Substitutions in a nanobody designed against a Rhizopus HMG box protein

The starting design was a 122-residue nanobody that took up no reliably predicted position on its target, an HMG box domain-containing protein from Rhizopus. All structures and binding outcomes described here came from computation, not experiment. Residues are numbered sequentially along each chain, without an antibody numbering scheme.

Target sequence, possibly a single domain: MKTSTRSRSDASKIPRPMNSFMIYRLEKQREIVKECPGANHRDISKIIAKWWKEMSEEEKQSYRTKALMARHEHSQR

Starting nanobody: QVQLQESGGGLVQAGGSLRLSCAASGNISIDDIMGWYRQAPGKEREFVASILGEDITFYADSVKGRFTISRDNAKNTVYLQMNSLKPEDTAVYYCAVTSLRGAYSSGRKTYWGQGTQVTVSS

Predicted structure:
Amino acid sequence: MKTSTRSRSDASKIPRPMNSFMIYRLEKQREIVKECPGANHRDISKIIAKWWKEMSEEEKQSYRTKALMARHEHSQR
Amino acid sequence: QVQLQESGGGLVQAGGSLRLSCAASGNISIDDIMGWYRQAPGKEREFVASILGEDITFYADSVKGRFTISRDNAKNTVYLQMNSLKPEDTAVYYCAVTSLRGAYSSGRKTYWGQGTQVTVSS
Repeated sequence: MKTSTRSRSDASKIPRPMNSFMIYRLEKQREIVKECPGANHRDISKIIAKWWKEMSEEEKQSYRTKALMARHEHSQR
Repeated sequence: QVQLQESGGGLVQAGGSLRLSCAASGNISIDDIMGWYRQAPGKEREFVASILGEDITFYADSVKGRFTISRDNAKNTVYLQMNSLKPEDTAVYYCAVTSLRGAYSSGRKTYWGQGTQVTVSS
């Protein structure tokens, strides 16, 4: 069975899987909006990007694993 | 563990001003969300204001233009400047800290202070 972790799949219309930062950003955006209803989304995005930049490589690894699993799942489609 | 202590509450006439303070100790980061909530007798606790980072602020519609949240990072203290106070602002005001930044959490942890009474007489 041939699989690809980075897809140029025959079904090029399939949406690309999220990278590790996008997974983190979506998670934290949802959490912040729950705590701060009506917050400016541009400001939220700046803070999340700052948090990501300051995270240790060990902390980022859980999101890299999620991205790898999402990429694997995408290549199986 | 985070510990919060509010101060600055009291009795004030309508149109007056008060400044609430909340001193935080323990594992606090500048990137934690600090905020103020209030609960009037017989009502649910409601959001008042919060600050994210150094200067990203959010306000309930009922307090916009009258209340200002700010933060002193050197003292780990958040403030609520309350101007043009109305009798409907009467409540116990609670300080809260919420940590969302962590790499491994979809759950949030919110720490609460004991509350400080604000009473606005007509």

Each design was compared with its parent, the best design up to that point. Substitutions always refer to the nanobody.

The first substitution, R108Y, replaced a CDR3 arginine that had no assignable contacts. The modelled interface was essentially unchanged, and the parent was kept. An aromatic ring here left the placement of the nanobody uncertain.

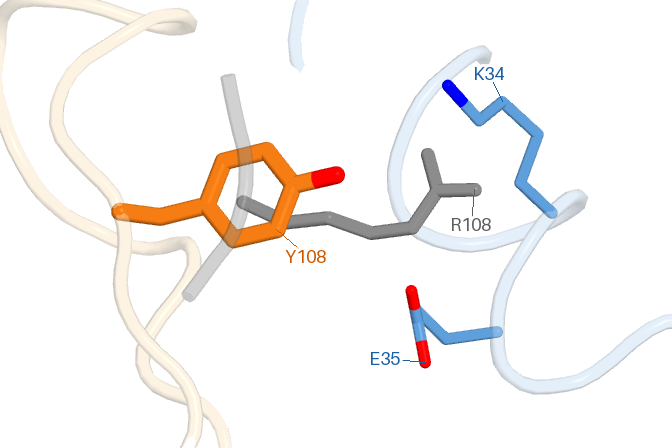
R108Y near target Lys34 and Glu35, with the old side chain in gray, the new one in orange and target residues in blue. Here and below, any dashes link polar atoms that lie close in one sampled model; some don't hold up in repeat predictions, and the text doesn't count them.

R108K kept the positive charge at the same position on a shorter side chain. This was predicted to be harmless but brought no gain, and it was not retained. The complex remained poorly defined.

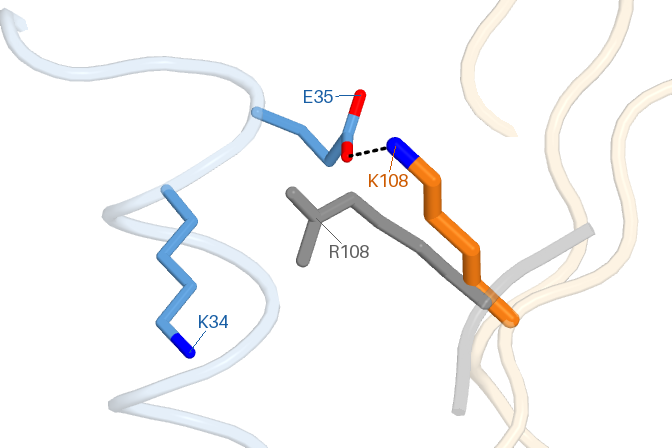
R108K with target Lys34 and Glu35.

G102L added a hydrophobic side chain at a CDR3 glycine, also without assignable contacts. The modelled interface improved, and this design became the parent. The nanobody now had a defined position, with Leu102 lying against target Glu59 and hydrogen bonding through its backbone to target Lys28. Leucine probably supplied contact surface while restricting a flexible loop.

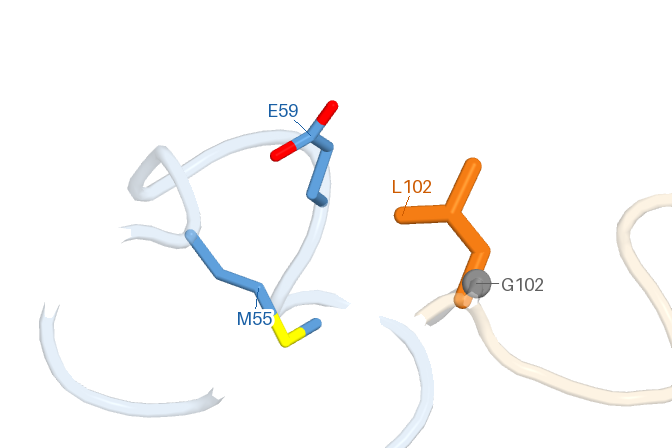
G102L with target Met55 and Glu59.

R101K altered the neighboring arginine, which made a backbone hydrogen bond to target Tyr24, rested on Trp51 and formed a salt bridge with Glu59. The substitution was predicted to be helpful and was carried forward. Lys101 kept the first two contacts but paired with target Glu54 instead, a partner that may better suit its shorter reach.

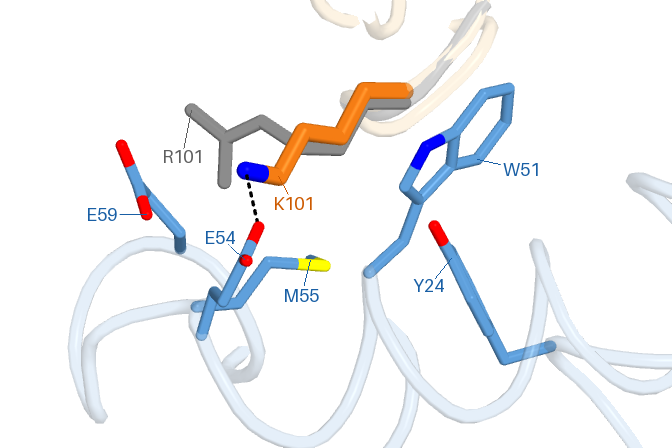
R101K with target Tyr24, Trp51, Glu54, Met55 and Glu59.

D31W/L100Y put aromatic rings at two interface positions. In CDR1, Asp31 formed a salt bridge with target Lys50 and both hydrogen bonded to and lay against Trp51, despite the like charge of nearby Glu54. In CDR3, Leu100 contacted target Glu31, Ile32, Glu35 and Trp51, and its backbone bonded to Lys28. The modelled interface deteriorated sharply, and the pair was discarded. The nanobody could no longer be placed reliably, possibly through crowding by either ring or loss of the aspartate's polar bonds.

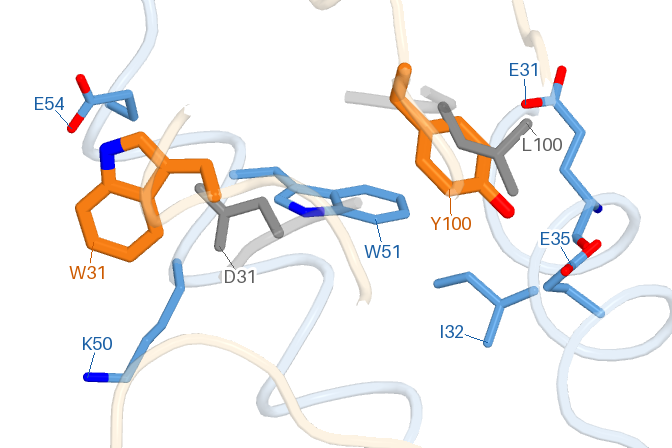
D31W/L100Y with target Glu31, Ile32, Glu35, Lys50, Trp51 and Glu54.

D31E/S50N lengthened the acid facing target Lys50 and Trp51 and enlarged a CDR2 serine that only grazed target Glu35 and Cys36. The combination was predicted to be very harmful and was dropped. Nanobody Glu31 kept the salt bridge but lacked the hydrogen bond to Trp51, while Asn50 bonded to the backbone of target Glu35. Nanobody Ile33 also lost contact with target Cys36, and Arg108 approached the like-charged target Lys34. These costs apparently outweighed the new bond, though neither substitution could be singled out.

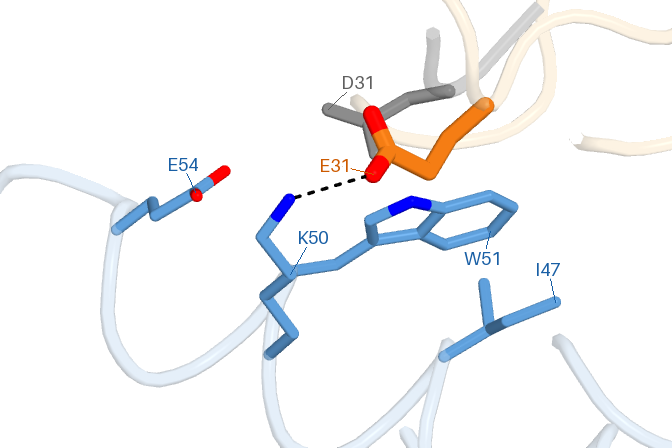
D31E with target Ile47, Lys50, Trp51 and Glu54.

D55T removed a charge from a CDR2 position with no persistent target contact. The modelled interface stayed about the same, as did the choice of parent. Thr55 found no steady partner either, which probably explains the tolerance.

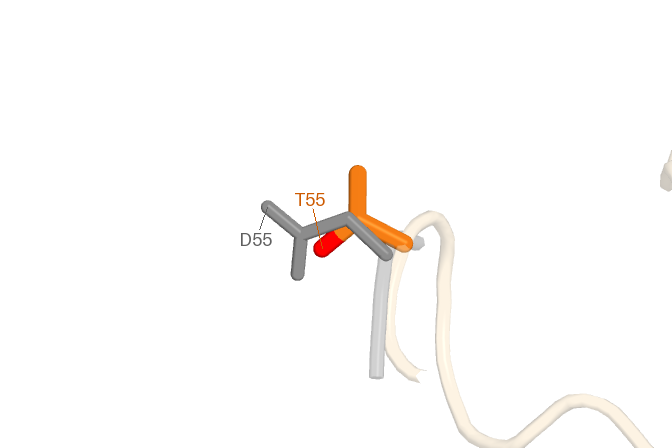
D55T, with no target residue close enough to be drawn.

L100V/A103P shortened the leucine beside target Ile32 and Trp51 and placed proline at a CDR3 alanine touching target Tyr63. The modelled interface deteriorated, so the parent stood. Val100 retained its backbone bond but no longer reached target Ile32 or Glu35, although nanobody Thr98 now met Glu35. Pro103 still touched Tyr63. Reduced packing or a constrained backbone could each have been responsible.

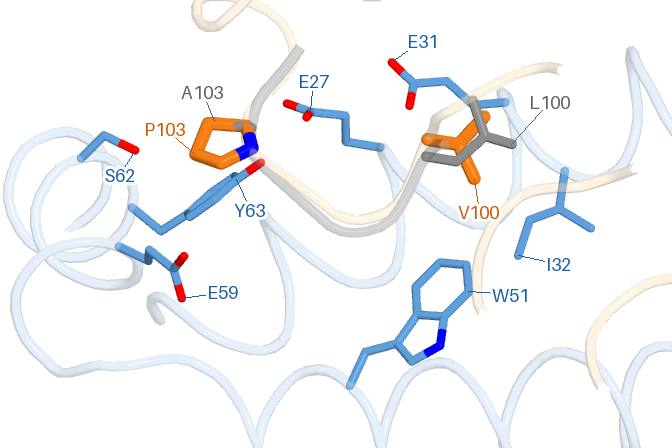
L100V/A103P with target Glu27, Glu31, Ile32, Trp51, Glu59, Ser62 and Tyr63.

K101Y replaced the lysine that lay along target Trp51, paired with Glu54 and bonded through its backbone to Tyr24. A large predicted loss followed, and the design was rejected. No dependable binding position remained. The site probably needs a flexible, positively charged side chain, which both arginine and lysine had provided.

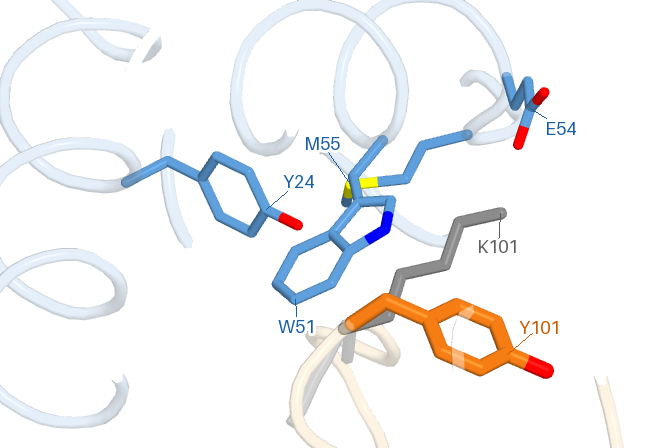
K101Y with target Tyr24, Trp51, Glu54 and Met55.

D31G removed the side chain that bonded to target Lys50 and Trp51. This was predicted to be harmful and was not kept. Gly31 only brushed Trp51, while nanobody Lys101 gained contact with target Met55. The aspartate's bonds seemed to be worth more than relief from any repulsion by target Glu54.

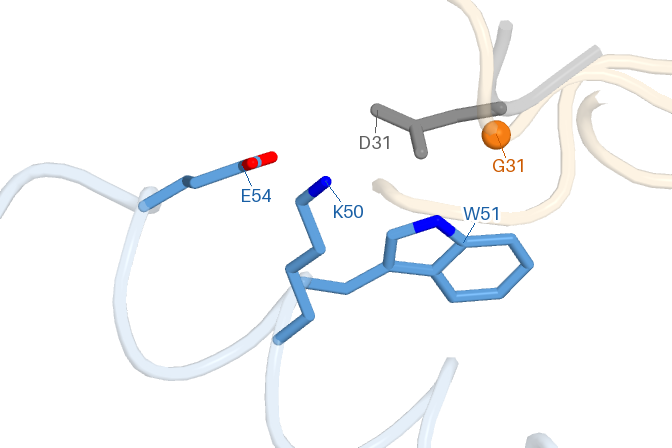
D31G with target Lys50, Trp51 and Glu54.

D31Y/A103G exchanged the same aspartate for tyrosine and removed the methyl group touching target Tyr63. The modelled interface deteriorated severely, and the parent was retained. The complex lost its defined arrangement. Tyrosine cannot form the salt bridge and glycine may have loosened CDR3, but the two effects were not separable.

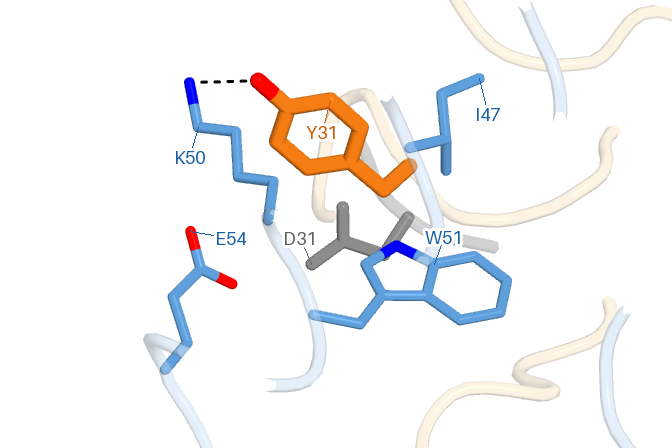
D31Y with target Ile47, Lys50, Trp51 and Glu54.

D31L/I56V made the partner of target Lys50 nonpolar and trimmed a CDR2 isoleucine that contacted target Asp43 and Ile47. The pair was predicted to be strongly harmful and was set aside. Placement again became uncertain. Leucine resembles aspartate in shape but cannot make its polar bonds, and the smaller valine may have added to the loss.

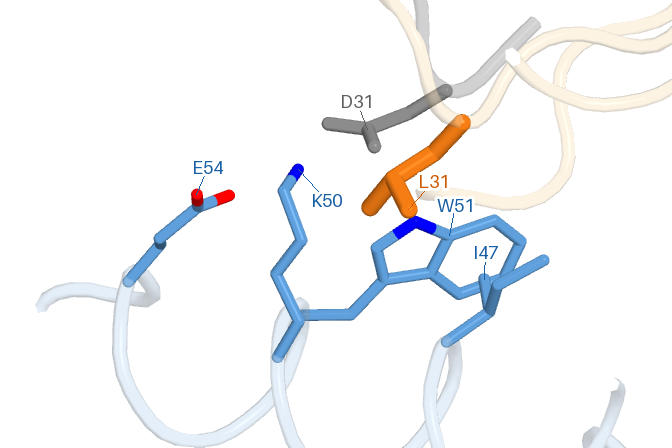
D31L laid onto the parent's pose, with target Ile47, Lys50, Trp51 and Glu54.

L102I moved the branch point of the leucine that touched target Glu59 and bonded through its backbone to Lys28. The modelled interface deteriorated, and leucine was kept. Ile102 contacted target Met55 and Glu59 but lost the backbone bond. Nanobody Ile56 also left target Asp43, while Thr98 gained contact with target Glu35 and Lys109 a salt bridge with target Glu31. Branching next to the backbone may have shifted the loop.

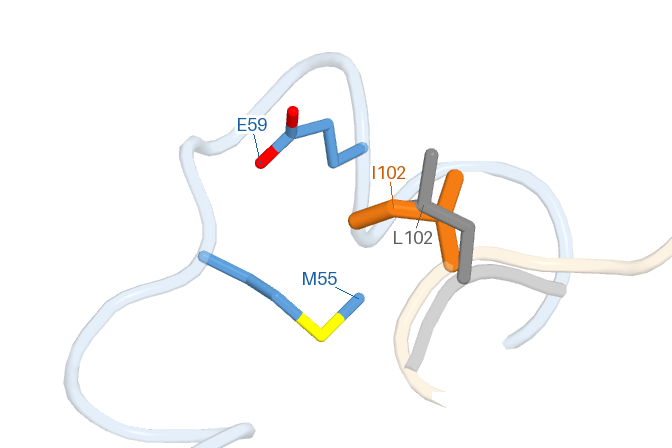
L102I with target Met55 and Glu59.

D31E, now alone, added one methylene to the acid bonded to target Lys50 and Trp51. Predicted binding fell steeply, and the substitution was rejected. The nanobody had no settled position, suggesting that the right charge was insufficient without the right length. This substitution could therefore have accounted for much of the D31E/S50N result.

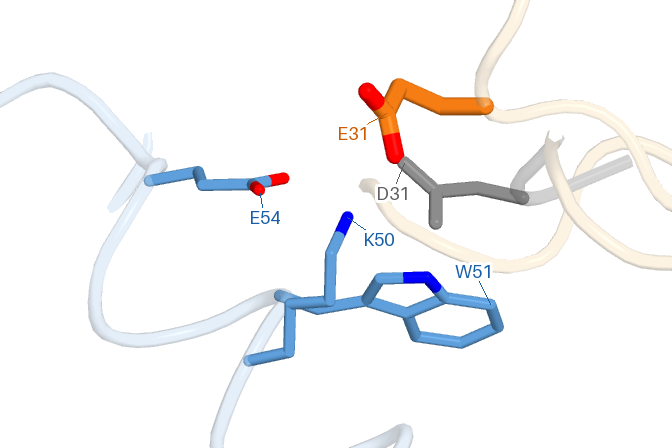
D31E with target Lys50, Trp51 and Glu54.

L100N placed an amide of similar size where leucine met target Glu31, Ile32, Glu35 and Trp51. The change was predicted to be very harmful and was discarded. No reliable complex formed in the model, probably because a polar group is poorly suited to burial beside Ile32 and Trp51.

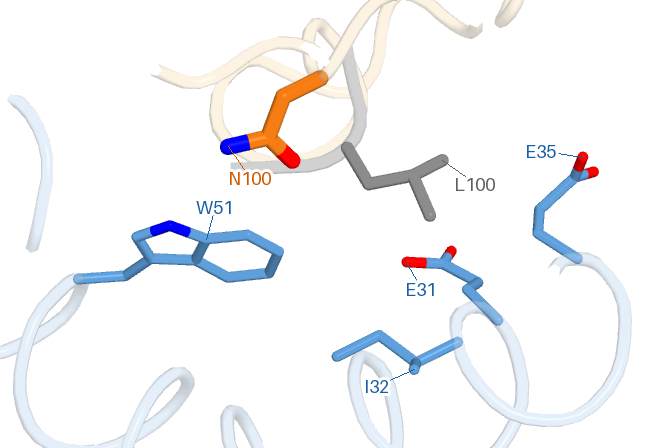
L100N with target Glu31, Ile32, Glu35 and Trp51.

A103L enlarged the alanine resting against target Tyr63. The modelled interface deteriorated markedly, and alanine stayed. Leu103 still touched Tyr63, so the contacts did not explain the loss, although limited space is one possibility.

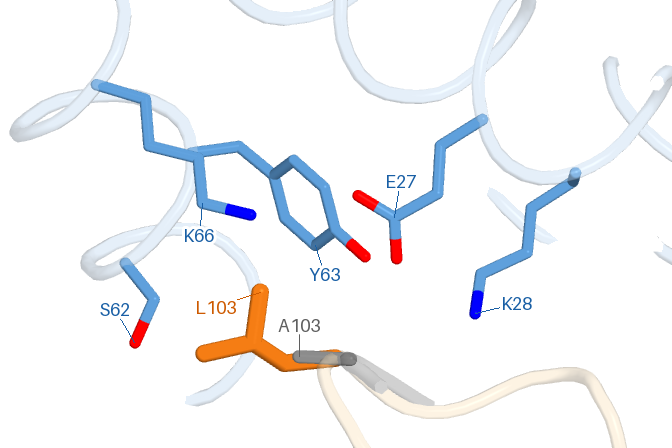
A103L with target Glu27, Lys28, Ser62, Tyr63 and Lys66.

F58S/Y104G removed two aromatic rings. In CDR2, Phe58 lay against target Cys36 and Ala39, while Tyr104 in CDR3 only skimmed target Glu27, Lys28, Glu31 and Tyr63. The modelled interface improved, and both substitutions entered the parent. Ser58 contacted target Cys36 and Pro37 and hydrogen bonded to their backbone. Gly104 had no lasting contact, and nanobody Thr98 gained one with target Glu35. A small hydroxyl plausibly suits the exposed backbone of this target loop, but neither substitution was tested alone.

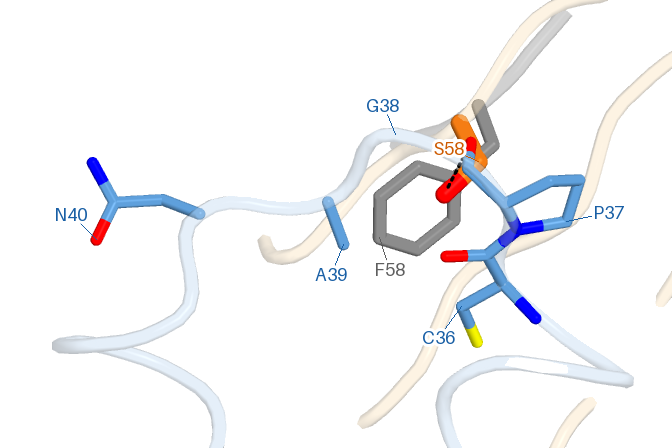
F58S with target Cys36, Pro37, Gly38, Ala39 and Asn40.

D31F offered a nonpolar ring in place of the aspartate bonded to target Lys50 and Trp51. It was predicted to be highly harmful and was not adopted. Phe31 lay against Trp51 without either polar bond. Nanobody Ser58 lost its bond to target Cys36, and Leu100 lost target Lys28 and Ile32. New contacts from nanobody Leu52, Lys101 and Leu102 to target Trp51, Lys28 and Met55, respectively, did not compensate. The ring appeared to have shifted the wider interface.

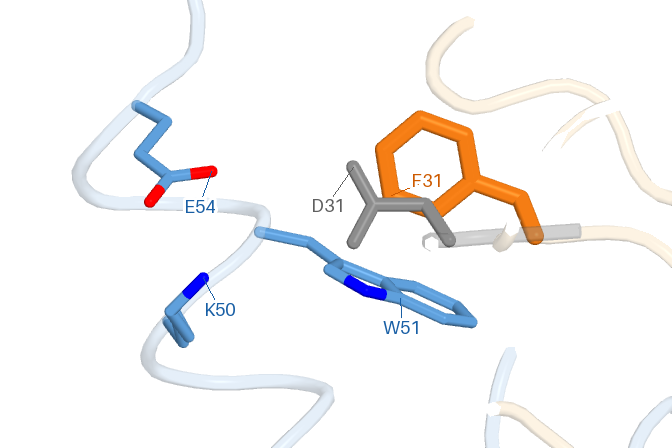
D31F with target Lys50, Trp51 and Glu54.

The best design overall carried F58S/R101K/G102L/Y104G. Its interface was confidently predicted and far better than that of the starting design.

Final nanobody: QVQLQESGGGLVQAGGSLRLSCAASGNISIDDIMGWYRQAPGKEREFVASILGEDITSYADSVKGRFTISRDNAKNTVYLQMNSLKPEDTAVYYCAVTSLKLAGSSGRKTYWGQGTQVTVSS

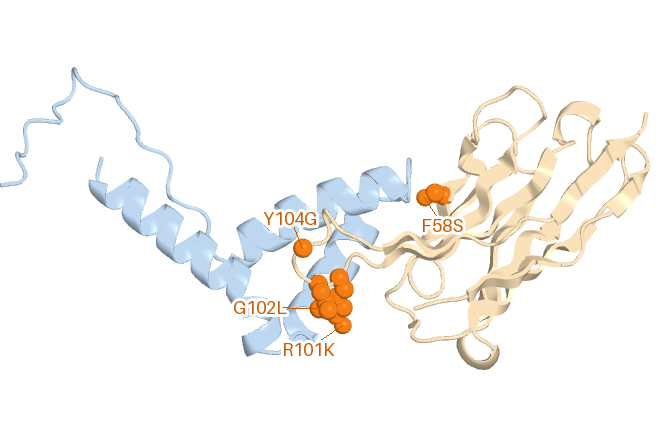
The final complex, with the target in pale blue, the nanobody in pale orange and side chains differing from the start as orange spheres.

The predictions favored a closely fitted CDR3: hydrophobic Leu100 against target Ile32 and Trp51, positively charged Lys101 paired with Glu54, Leu102 against Glu59, and small Ala103 at Tyr63. This stretch also bonded through its backbone to target Tyr24 and Lys28. In CDR1, they favored the short acid Asp31, which engaged both Lys50 and Trp51 of the target. In CDR2, Ser58 bonded to the target's Cys36–Pro37 backbone and was favored together with Gly104, while Leu52 and Ile56 covered target Ile47. Nanobody Tyr37, Ser50 and Arg108 made polar contacts with target Glu35, though their contributions were not isolated.

The predictions disfavored every replacement tried for Asp31, even glutamate, along with asparagine at 100, tyrosine at 101, isoleucine at 102 and leucine at 103. Position 55, away from the target, tolerated threonine. Overall, the modelled target preferred side chains matched in length and polarity over added aromatic bulk.